The target is a PRD domain-containing protein from Fusibacter.

Target sequence: MENSIYERLEILKNAGQITGKMESAIVAFAKKMESEYHLNFDEENGAMLVTHFATALSRIERGETVEKMDDFLLEQIAQTPSYKALSKYLEVVEAHMGWCIPEAEIGYIAAHFCTVIEKGGMK

Starting minibinder sequence: QLKPLTKEEMREFASKAGKRALIIYVFLYAESSGSKEVVEVLKEAAKIENEEEAVDILYNFMQRLQ

A model of the two together, with the target as the first chain:
């Protein structure tokens, strides 16, 4: 994982948008992806994933909700090959945070997760 | 914000990762731009069996968001 991604997370933490616990959870999620899918996250392939995750974790901890993603998009995501692996990644984050990720957030996390993996596999 | 794709990049994306993955990418791009028509365009692209025609629709939609 390139320094620019760690710098992005540090900026968000210093701005008070995420906690150190959230940072650790996001890094664990991203490092697991890099190891299993042979990725190296940079600003092009990793910035949006970690930024969305930071926003999502912060929103959840504040008790805020998001509108459920349209069922059509959930179906497209669910049929994507990488989707089946997501649950074990969510478990890593849930263990770090000590709470469950709401279903409405999972759809958006899954969209980013699947897009990164499927696009990264094109090389 | 996700990077906009050229038409050639969309062809490669659809060919190597599948049309479904490209649809999800376009959704994420459109979400950050605030488009309200996105779901309807993506449903149209999903129904099209011809991959080049589906790419044309998705590319033209992404261009309109820029």
């Amino acid at each position: 994982m390139e320094n620019s991604i760690y710098e992005r997370l540090e900026i968000l933490k210093n701005a008070g948008q995420i906690t150190g616990k959230m940072e650790s959870a996001i890094v664990a999620f991203a490092k697991k992806m890099e190891s299993e899918y042979h990725l190296n996250f940079d600003e092009e392939n990793g910035a949006m994933l970690v930024t969305h995750f930071a926003t999502a974790l912060s929103r959840i901890e504040r008790g805020e909700t998001v509108e459920k993603m349209d069922d059509f998009l959930l179906e497209q995501i669910a049929q994507t090959p990488s989707y089946k692996a997501l649950s074990k990644y969510l478990e890593v984050v849930e263990a770090h945070m000590g709470w469950c990720i709401p279903e409405a957030e999972i759809g958006y996390i899954a969209a980013h997760f699947c897009t990164v993996i499927e696009k990264g596999g094109m090389k | 914000q996700l990077k906009p794709l050229t038409k050639e990049e969309m062809r490669e994306f659809a060919s190597k990762a599948g049309k479904r993955a490209l649809i999800i990418y376009v959704f994420l791009y459109a979400e950050s731009s605030g488009s309200k028509e996105v779901v309807e365009v993506l449903k149209e692209a999903a129904k099209i069996e011809n991959e080049e025609e589906a790419v044309d629709i998705l590319y033209n939609f992404m261009q309109r968001l820029q």

All structures and binding outcomes described here are computational predictions, and none has been measured in an experiment.

The first step puts glutamine in place of the binder's Lys16, in helix 1, and is predicted to boost binding. Like the lysine, the glutamine lies against the target's Met122, but it also forms a hydrogen bond with the backbone of the target's Lys123. The binder's Glu12 meanwhile loses its contact with Met122. A neutral amide may suit this spot better than a positive charge, since it can hydrogen bond without being repelled by the neighboring target lysine. The variant with Gln16 becomes the working design.

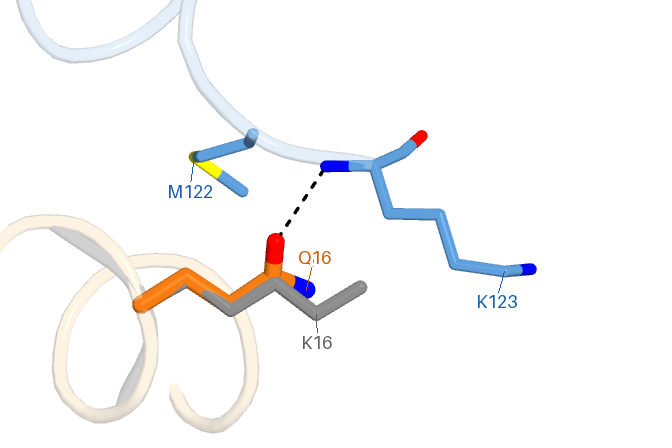
Glutamine in place of binder Lys16, near target Met122 and Lys123, with the old side chain in gray, the new one in orange and the target's residues in blue. Throughout, dashed lines are the polar contacts of just the one model drawn; the description keeps to bonds found in a majority of the models.

The second step combines lysine in place of Glu8, glycine in place of Arg20 and phenylalanine in place of Ile23, and the result ranks higher than the working design. Position 8, in helix 1, stays out of the interface with either residue. In helix 2, Arg20 lies along the target's Gln76 and Gln79 and hydrogen bonds to the latter, whereas glycine only grazes Gln76 and Thr80. Ile23 has no lasting contact with the target, but the larger phenylalanine reaches its Phe72 and Gln76.

Other contacts shift as well. The binder's Phe13 meets target Glu118, its Val39 meets target Leu73, and its Lys43 forms a salt bridge with target Asp70. Binder Gln16 loses its new hydrogen bond, and binder Ala17 parts from target Met122. The added aromatic packing is a plausible source of the gain, though the mutations are not tested separately. All three are carried forward in the working design.

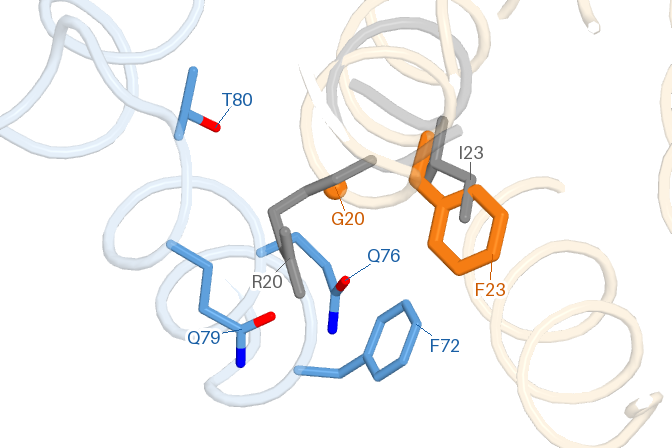
Glycine in place of binder Arg20 and phenylalanine in place of binder Ile23, with target Phe72, Gln76, Gln79 and Thr80.

Leucine in place of the binder's Glu9, in helix 1, leaves the ranking about the same. Both side chains only brush the target's Met122. A hydrophobic residue could in principle pair well with methionine, but this one appears too peripheral to bury much surface, and the working design keeps Glu9.

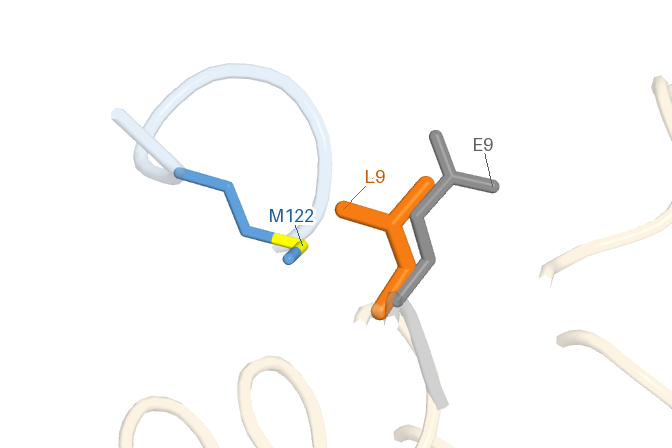
Leucine in place of binder Glu9, with target Met122.

The next step, proline in place of the binder's Ser32 in helix 2, is computed to be neutral. Neither residue holds a contact with the target. Proline often disrupts helices, but this position follows the helix's main interface residues, where a local disturbance may matter little. The mutation is not adopted.

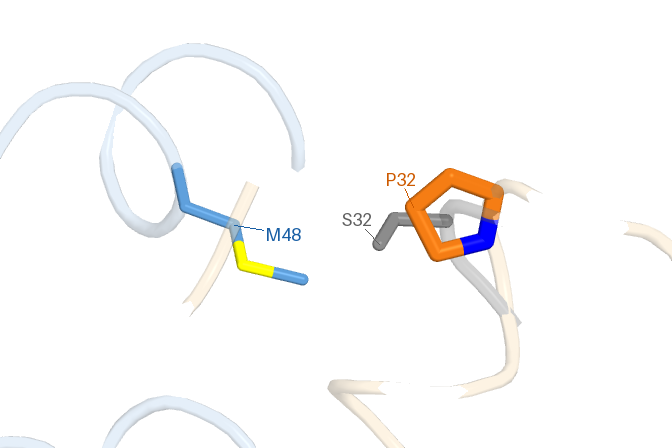
Proline in place of binder Ser32, with target Met48.

Asparagine in place of Gln16, tyrosine in place of Phe27 and lysine in place of Gln63 together make no appreciable difference to predicted binding. The shorter amide at binder position 16 keeps only a marginal contact with the target's Met122. In helix 2, tyrosine rests against the target's Met69 and Leu73 just as phenylalanine does, and position 63, in helix 4, is outside the interface before and after. These conservative changes seem to preserve the main packing, although small opposing effects could cancel. The working design stays as it is.

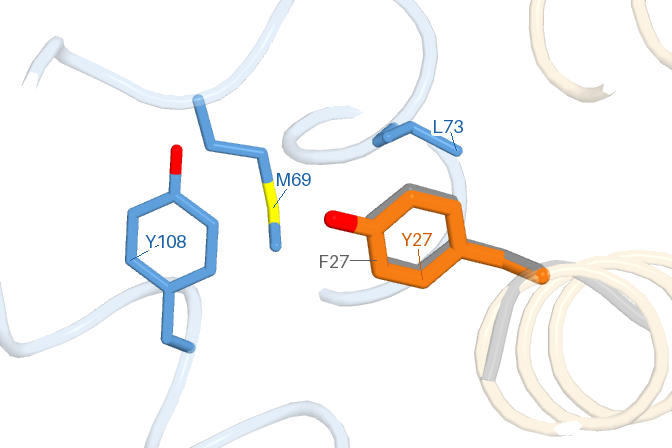
Tyrosine in place of binder Phe27, with target Met69, Leu73 and Tyr108.

With methionine in place of the binder's Phe27 as the only mutation, the design ranks lower. The phenyl ring spans the target's Met69 and Leu73, while methionine retains Leu73 alone. Hydrophobicity by itself therefore seems insufficient here: a broad, rigid ring probably covers this patch better than a narrow, flexible chain. Phe27 is retained.

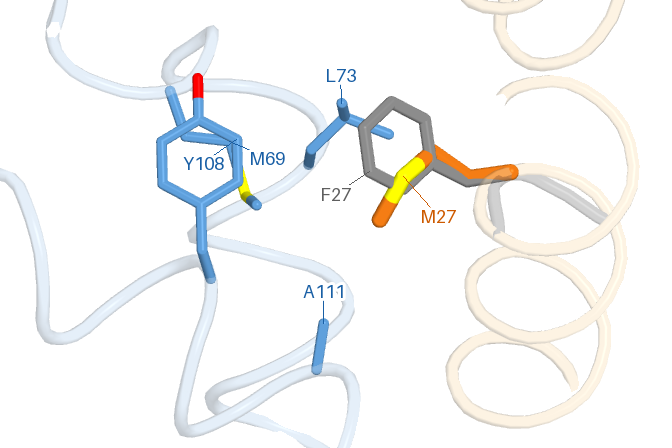
Methionine in place of binder Phe27, with target Met69, Leu73, Tyr108 and Ala111.

The following step places lysine instead of Gln16, glycine instead of Ala17 and tyrosine instead of Phe27, a combination computed to be unfavorable. The restored lysine only skims the target's Glu118, Gly121 and Met122. Ala17, in helix 1, sits against target Glu118, but glycine makes just glancing contacts with that residue and with target Thr80 and Pro81. This time Tyr27 holds the target's Leu73 without reaching Met69.

Each mutation could contribute. Lysine ranks below glutamine in the first step, glycine removes a methyl group and tends to destabilize helices, and the ring covers less of its patch. Because tyrosine is tolerated in the earlier combination, it cannot be assumed to cause the decline. None of these mutations is kept.

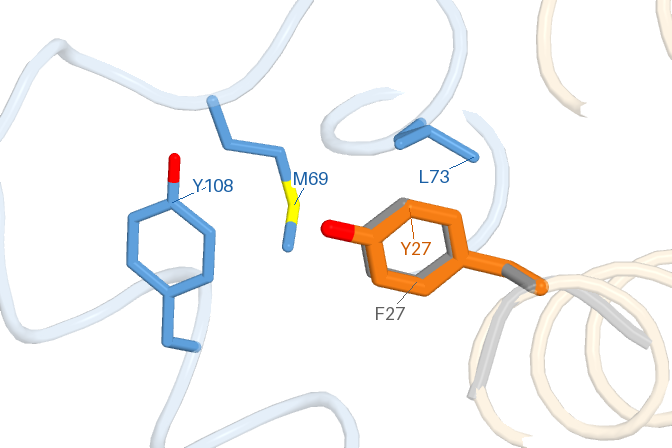
Tyrosine in place of binder Phe27, shown with target Met69, Leu73 and Tyr108.

Predicted binding is essentially unchanged by isoleucine in place of the binder's Glu31, in helix 2. The glutamate has only a faint contact with the target's Tyr108, and isoleucine does not engage the target at all. That contact evidently contributes little, and Glu31 remains in the working design.

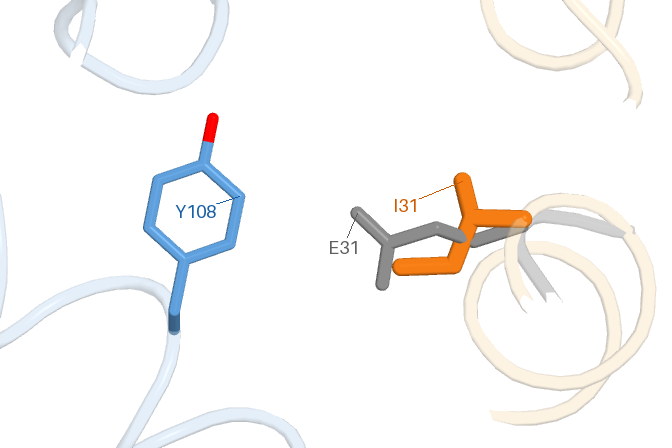
Isoleucine in place of binder Glu31, with target Tyr108.

Tyrosine in place of Glu9, valine in place of Phe13 and glutamine in place of Glu31 are together predicted to diminish binding sharply. The tyrosine gains contacts with the target's Lys119 and Met122, and Gln31 grazes target Tyr108 much as the glutamate does. The main loss is at position 13 in helix 1, where phenylalanine lies across the target's Glu118, Lys119 and Met122 and valine reaches only Met122. In addition, binder Ala17 separates from target Glu118, and binder Tyr25 from target Lys119.

Since positions 9 and 31 tolerate other substitutions, removal of the Phe13 ring is the likeliest cause, though it is not isolated. A ring can cover the nonpolar stems of glutamate and lysine in a way that the short, branched valine cannot. The working design is unchanged.

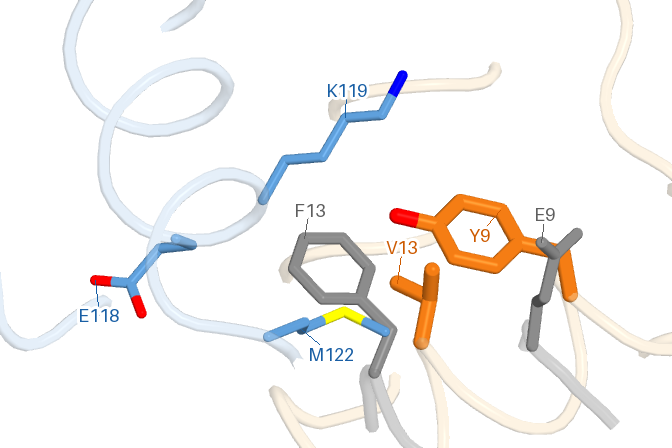
Valine in place of binder Phe13 and tyrosine in place of binder Glu9, with target Glu118, Lys119 and Met122.

Aspartate in place of the binder's Lys43, in helix 3, is computed to be unfavorable. The lysine forms a salt bridge with the target's Asp70 and lays its long side chain against the target's Phe72. Aspartate loses the bridge and scarcely reaches the ring, and binder Val39 also loses contact with target Leu73. Both the shorter chain and a negative charge near Asp70 probably count against it, so Lys43 stays.

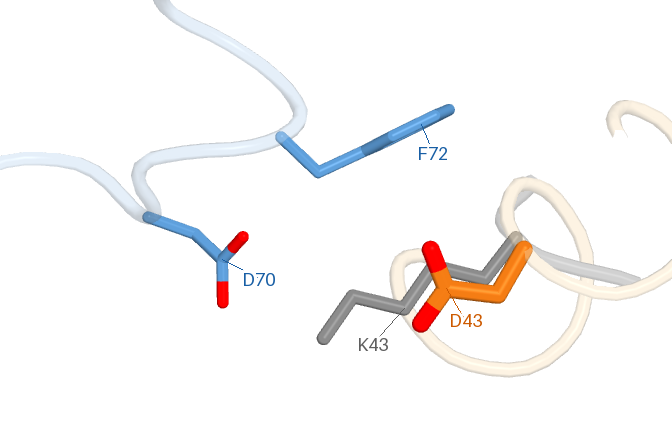
Aspartate in place of binder Lys43, with target Asp70 and Phe72.

A variant with proline in place of the binder's Gln16 ranks lower than the working design. The contact with the target's Met122 disappears, as does the one between neighboring binder Ala17 and target Glu118. Proline lacks the backbone hydrogen needed for helical hydrogen bonding, and, unlike position 32, this site lies among interface residues that a local distortion could displace. Gln16 is retained.

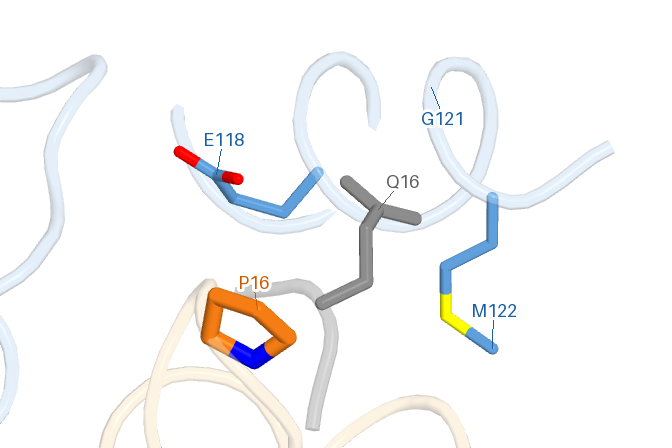
Proline in place of binder Gln16, with target Glu118, Gly121 and Met122.

Methionine in place of the binder's Glu9 is computed to be neither favorable nor unfavorable. It comes close to the target's Lys119 as well as Met122, but touches both only lightly. As with leucine, added hydrophobicity at this edge of the interface brings no evident benefit, and the mutation is set aside.

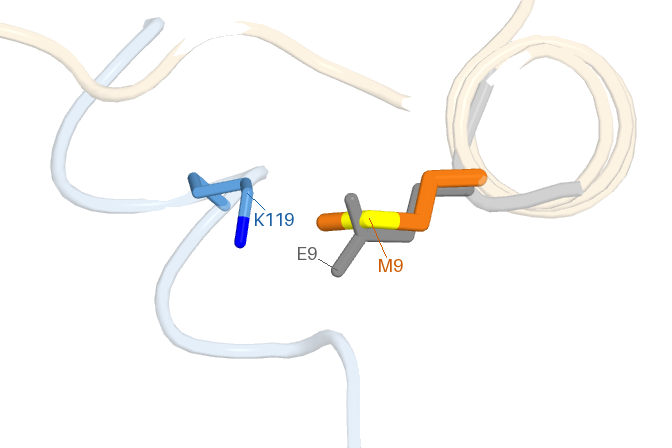
Methionine in place of binder Glu9, with target Lys119.

Introducing glutamine in place of the binder's Ala21, in helix 2, is predicted to diminish binding. Alanine contacts the target's Glu118. Glutamine keeps that contact, adds one with target Cys114 and hydrogen bonds to target Thr80 and Thr115, while binder Glu31 settles against target Tyr108. However, binder Ala17 loses target Glu118, and binder Val39 loses target Leu73. The new contacts alone would suggest a gain. One possible explanation is that the larger side chain crowds a tight space and shifts the binder, or that its hydrogen bonds do not repay the cost of burying an amide. The working design keeps Ala21.

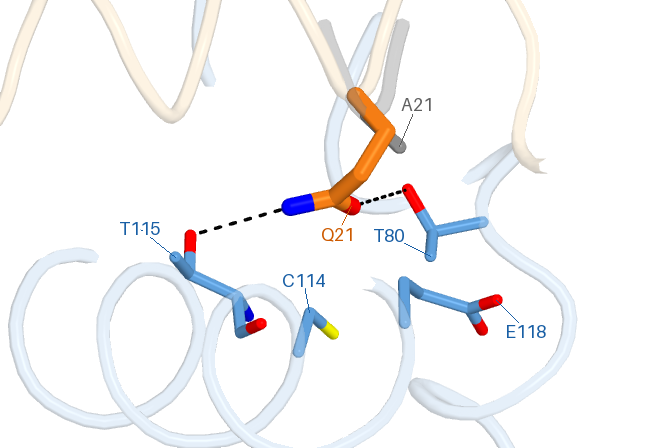
Glutamine in place of binder Ala21, with target Thr80, Cys114, Thr115 and Glu118.

The next step brings glutamine in place of Lys3, tryptophan in place of Phe23 and leucine in place of Phe27, and the design ranks far lower. In the binder's N-terminal loop, Lys3 forms a salt bridge with the target's Glu44, which the neutral glutamine merely brushes. Tryptophan meets the same target residues as Phe23, namely Phe72 and Gln76. Leucine keeps target Leu73 and gains Tyr108, but gives up Met69. Binder Glu31 now touches and hydrogen bonds to target Tyr108, while binder Val39 loses both target Asp70 and Leu73.

The loss of Met69 echoes the methionine variant at position 27, and the broken salt bridge or the bulk of tryptophan may add to the penalty. Their shares cannot be separated, and none of the mutations is carried forward.

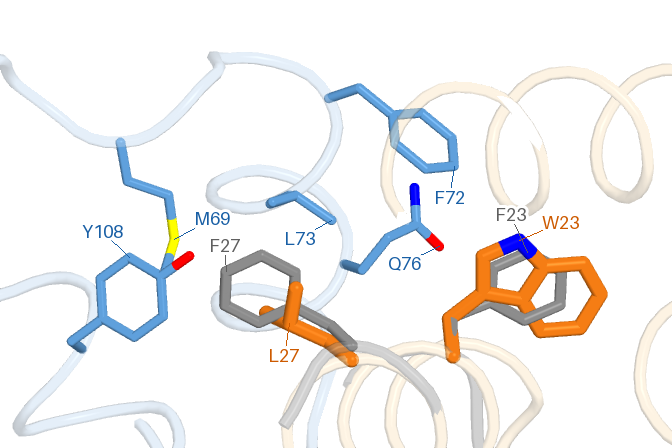
Leucine in place of binder Phe27 and tryptophan in place of binder Phe23, with target Met69, Phe72, Leu73, Gln76 and Tyr108.

Serine in place of the binder's Ile24, in helix 2, ranks about level with the working design. Isoleucine nestles among the target's Gln76, Ile77 and Ala111. Serine keeps the Ile77 contact and hydrogen bonds to target Thr115 and the backbone of Ala111, and the backbone of binder Ala21 gains a hydrogen bond to target Thr80. In helix 3, binder Val39 loses target Leu73 and binder Leu42 loses target Phe72. The polar gains may roughly offset the lost packing. Ile24 is kept.

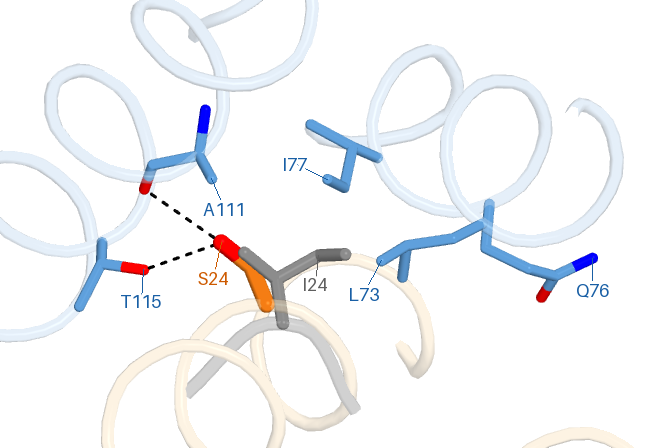
Serine in place of binder Ile24, with target Leu73, Gln76, Ile77, Ala111 and Thr115.

Glutamine in place of the binder's Gly20 has no clear effect on predicted binding. Where glycine only grazes the target's Gln76 and Thr80, glutamine lies along target Gln76 and Gln79 and hydrogen bonds to Gln79, as the original arginine does. Binder Gln16 also recovers its hydrogen bond to the backbone of target Lys123. These polar contacts may be worth little because water can satisfy the same groups. Gly20 remains.

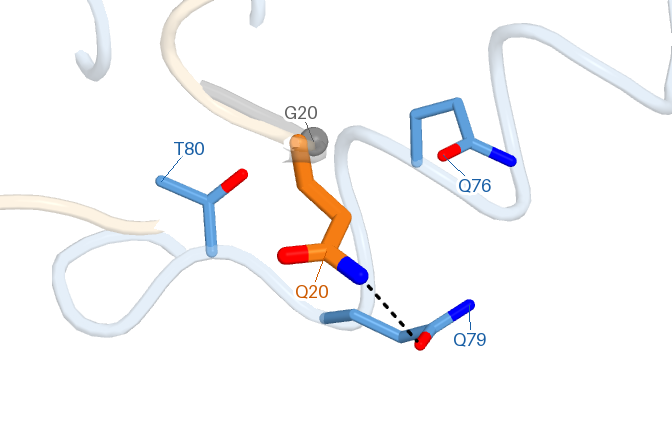
Glutamine in place of binder Gly20, with target Gln76, Gln79 and Thr80.

The best design overall is the one produced by the second step, carrying Lys8, Gln16, Gly20 and Phe23. It ranks far higher than the starting design, and its interface is predicted with confidence.

Final minibinder sequence: QLKPLTKKEMREFASQAGKGALFIYVFLYAESSGSKEVVEVLKEAAKIENEEEAVDILYNFMQRLQ

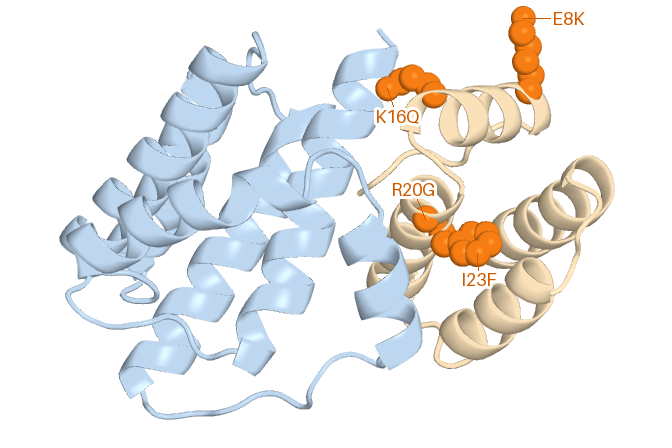
The whole final complex, with the target in pale blue, the binder in pale orange and the side chains that differ from the start as orange spheres.

Against this target, the predictions favor aromatic rings on the binder's first two helices. Phe27 covers the target's Met69 and Leu73, where tyrosine can be tolerated but methionine is unfavorable. Phe13 spans the target's Glu118, Lys119 and Met122, and Phe23 meets its Phe72 and Gln76, though the evidence for these two comes from combined mutations. The binder's Leu2, Tyr25, Leu28, Val39, Leu42 and Ala46 supply further packing but are not varied.

The predictions also favor a long, positive side chain at binder position 43, facing target Asp70, and are consistent with another at position 3, facing target Glu44. Glutamine suits binder position 16 beside target Met122, and alanine suits positions 17 and 21 beside target Glu118. Position 24 accepts either isoleucine or serine, while positions 9, 20, 31 and 32 are indifferent to the single mutations tried. The changes to avoid, by these predictions, are replacing the interface rings with nonaromatic side chains, placing an acid at position 43 or proline at 16, and enlarging Ala21 to glutamine. Additional hydrogen bonds do not by themselves ensure better predicted binding.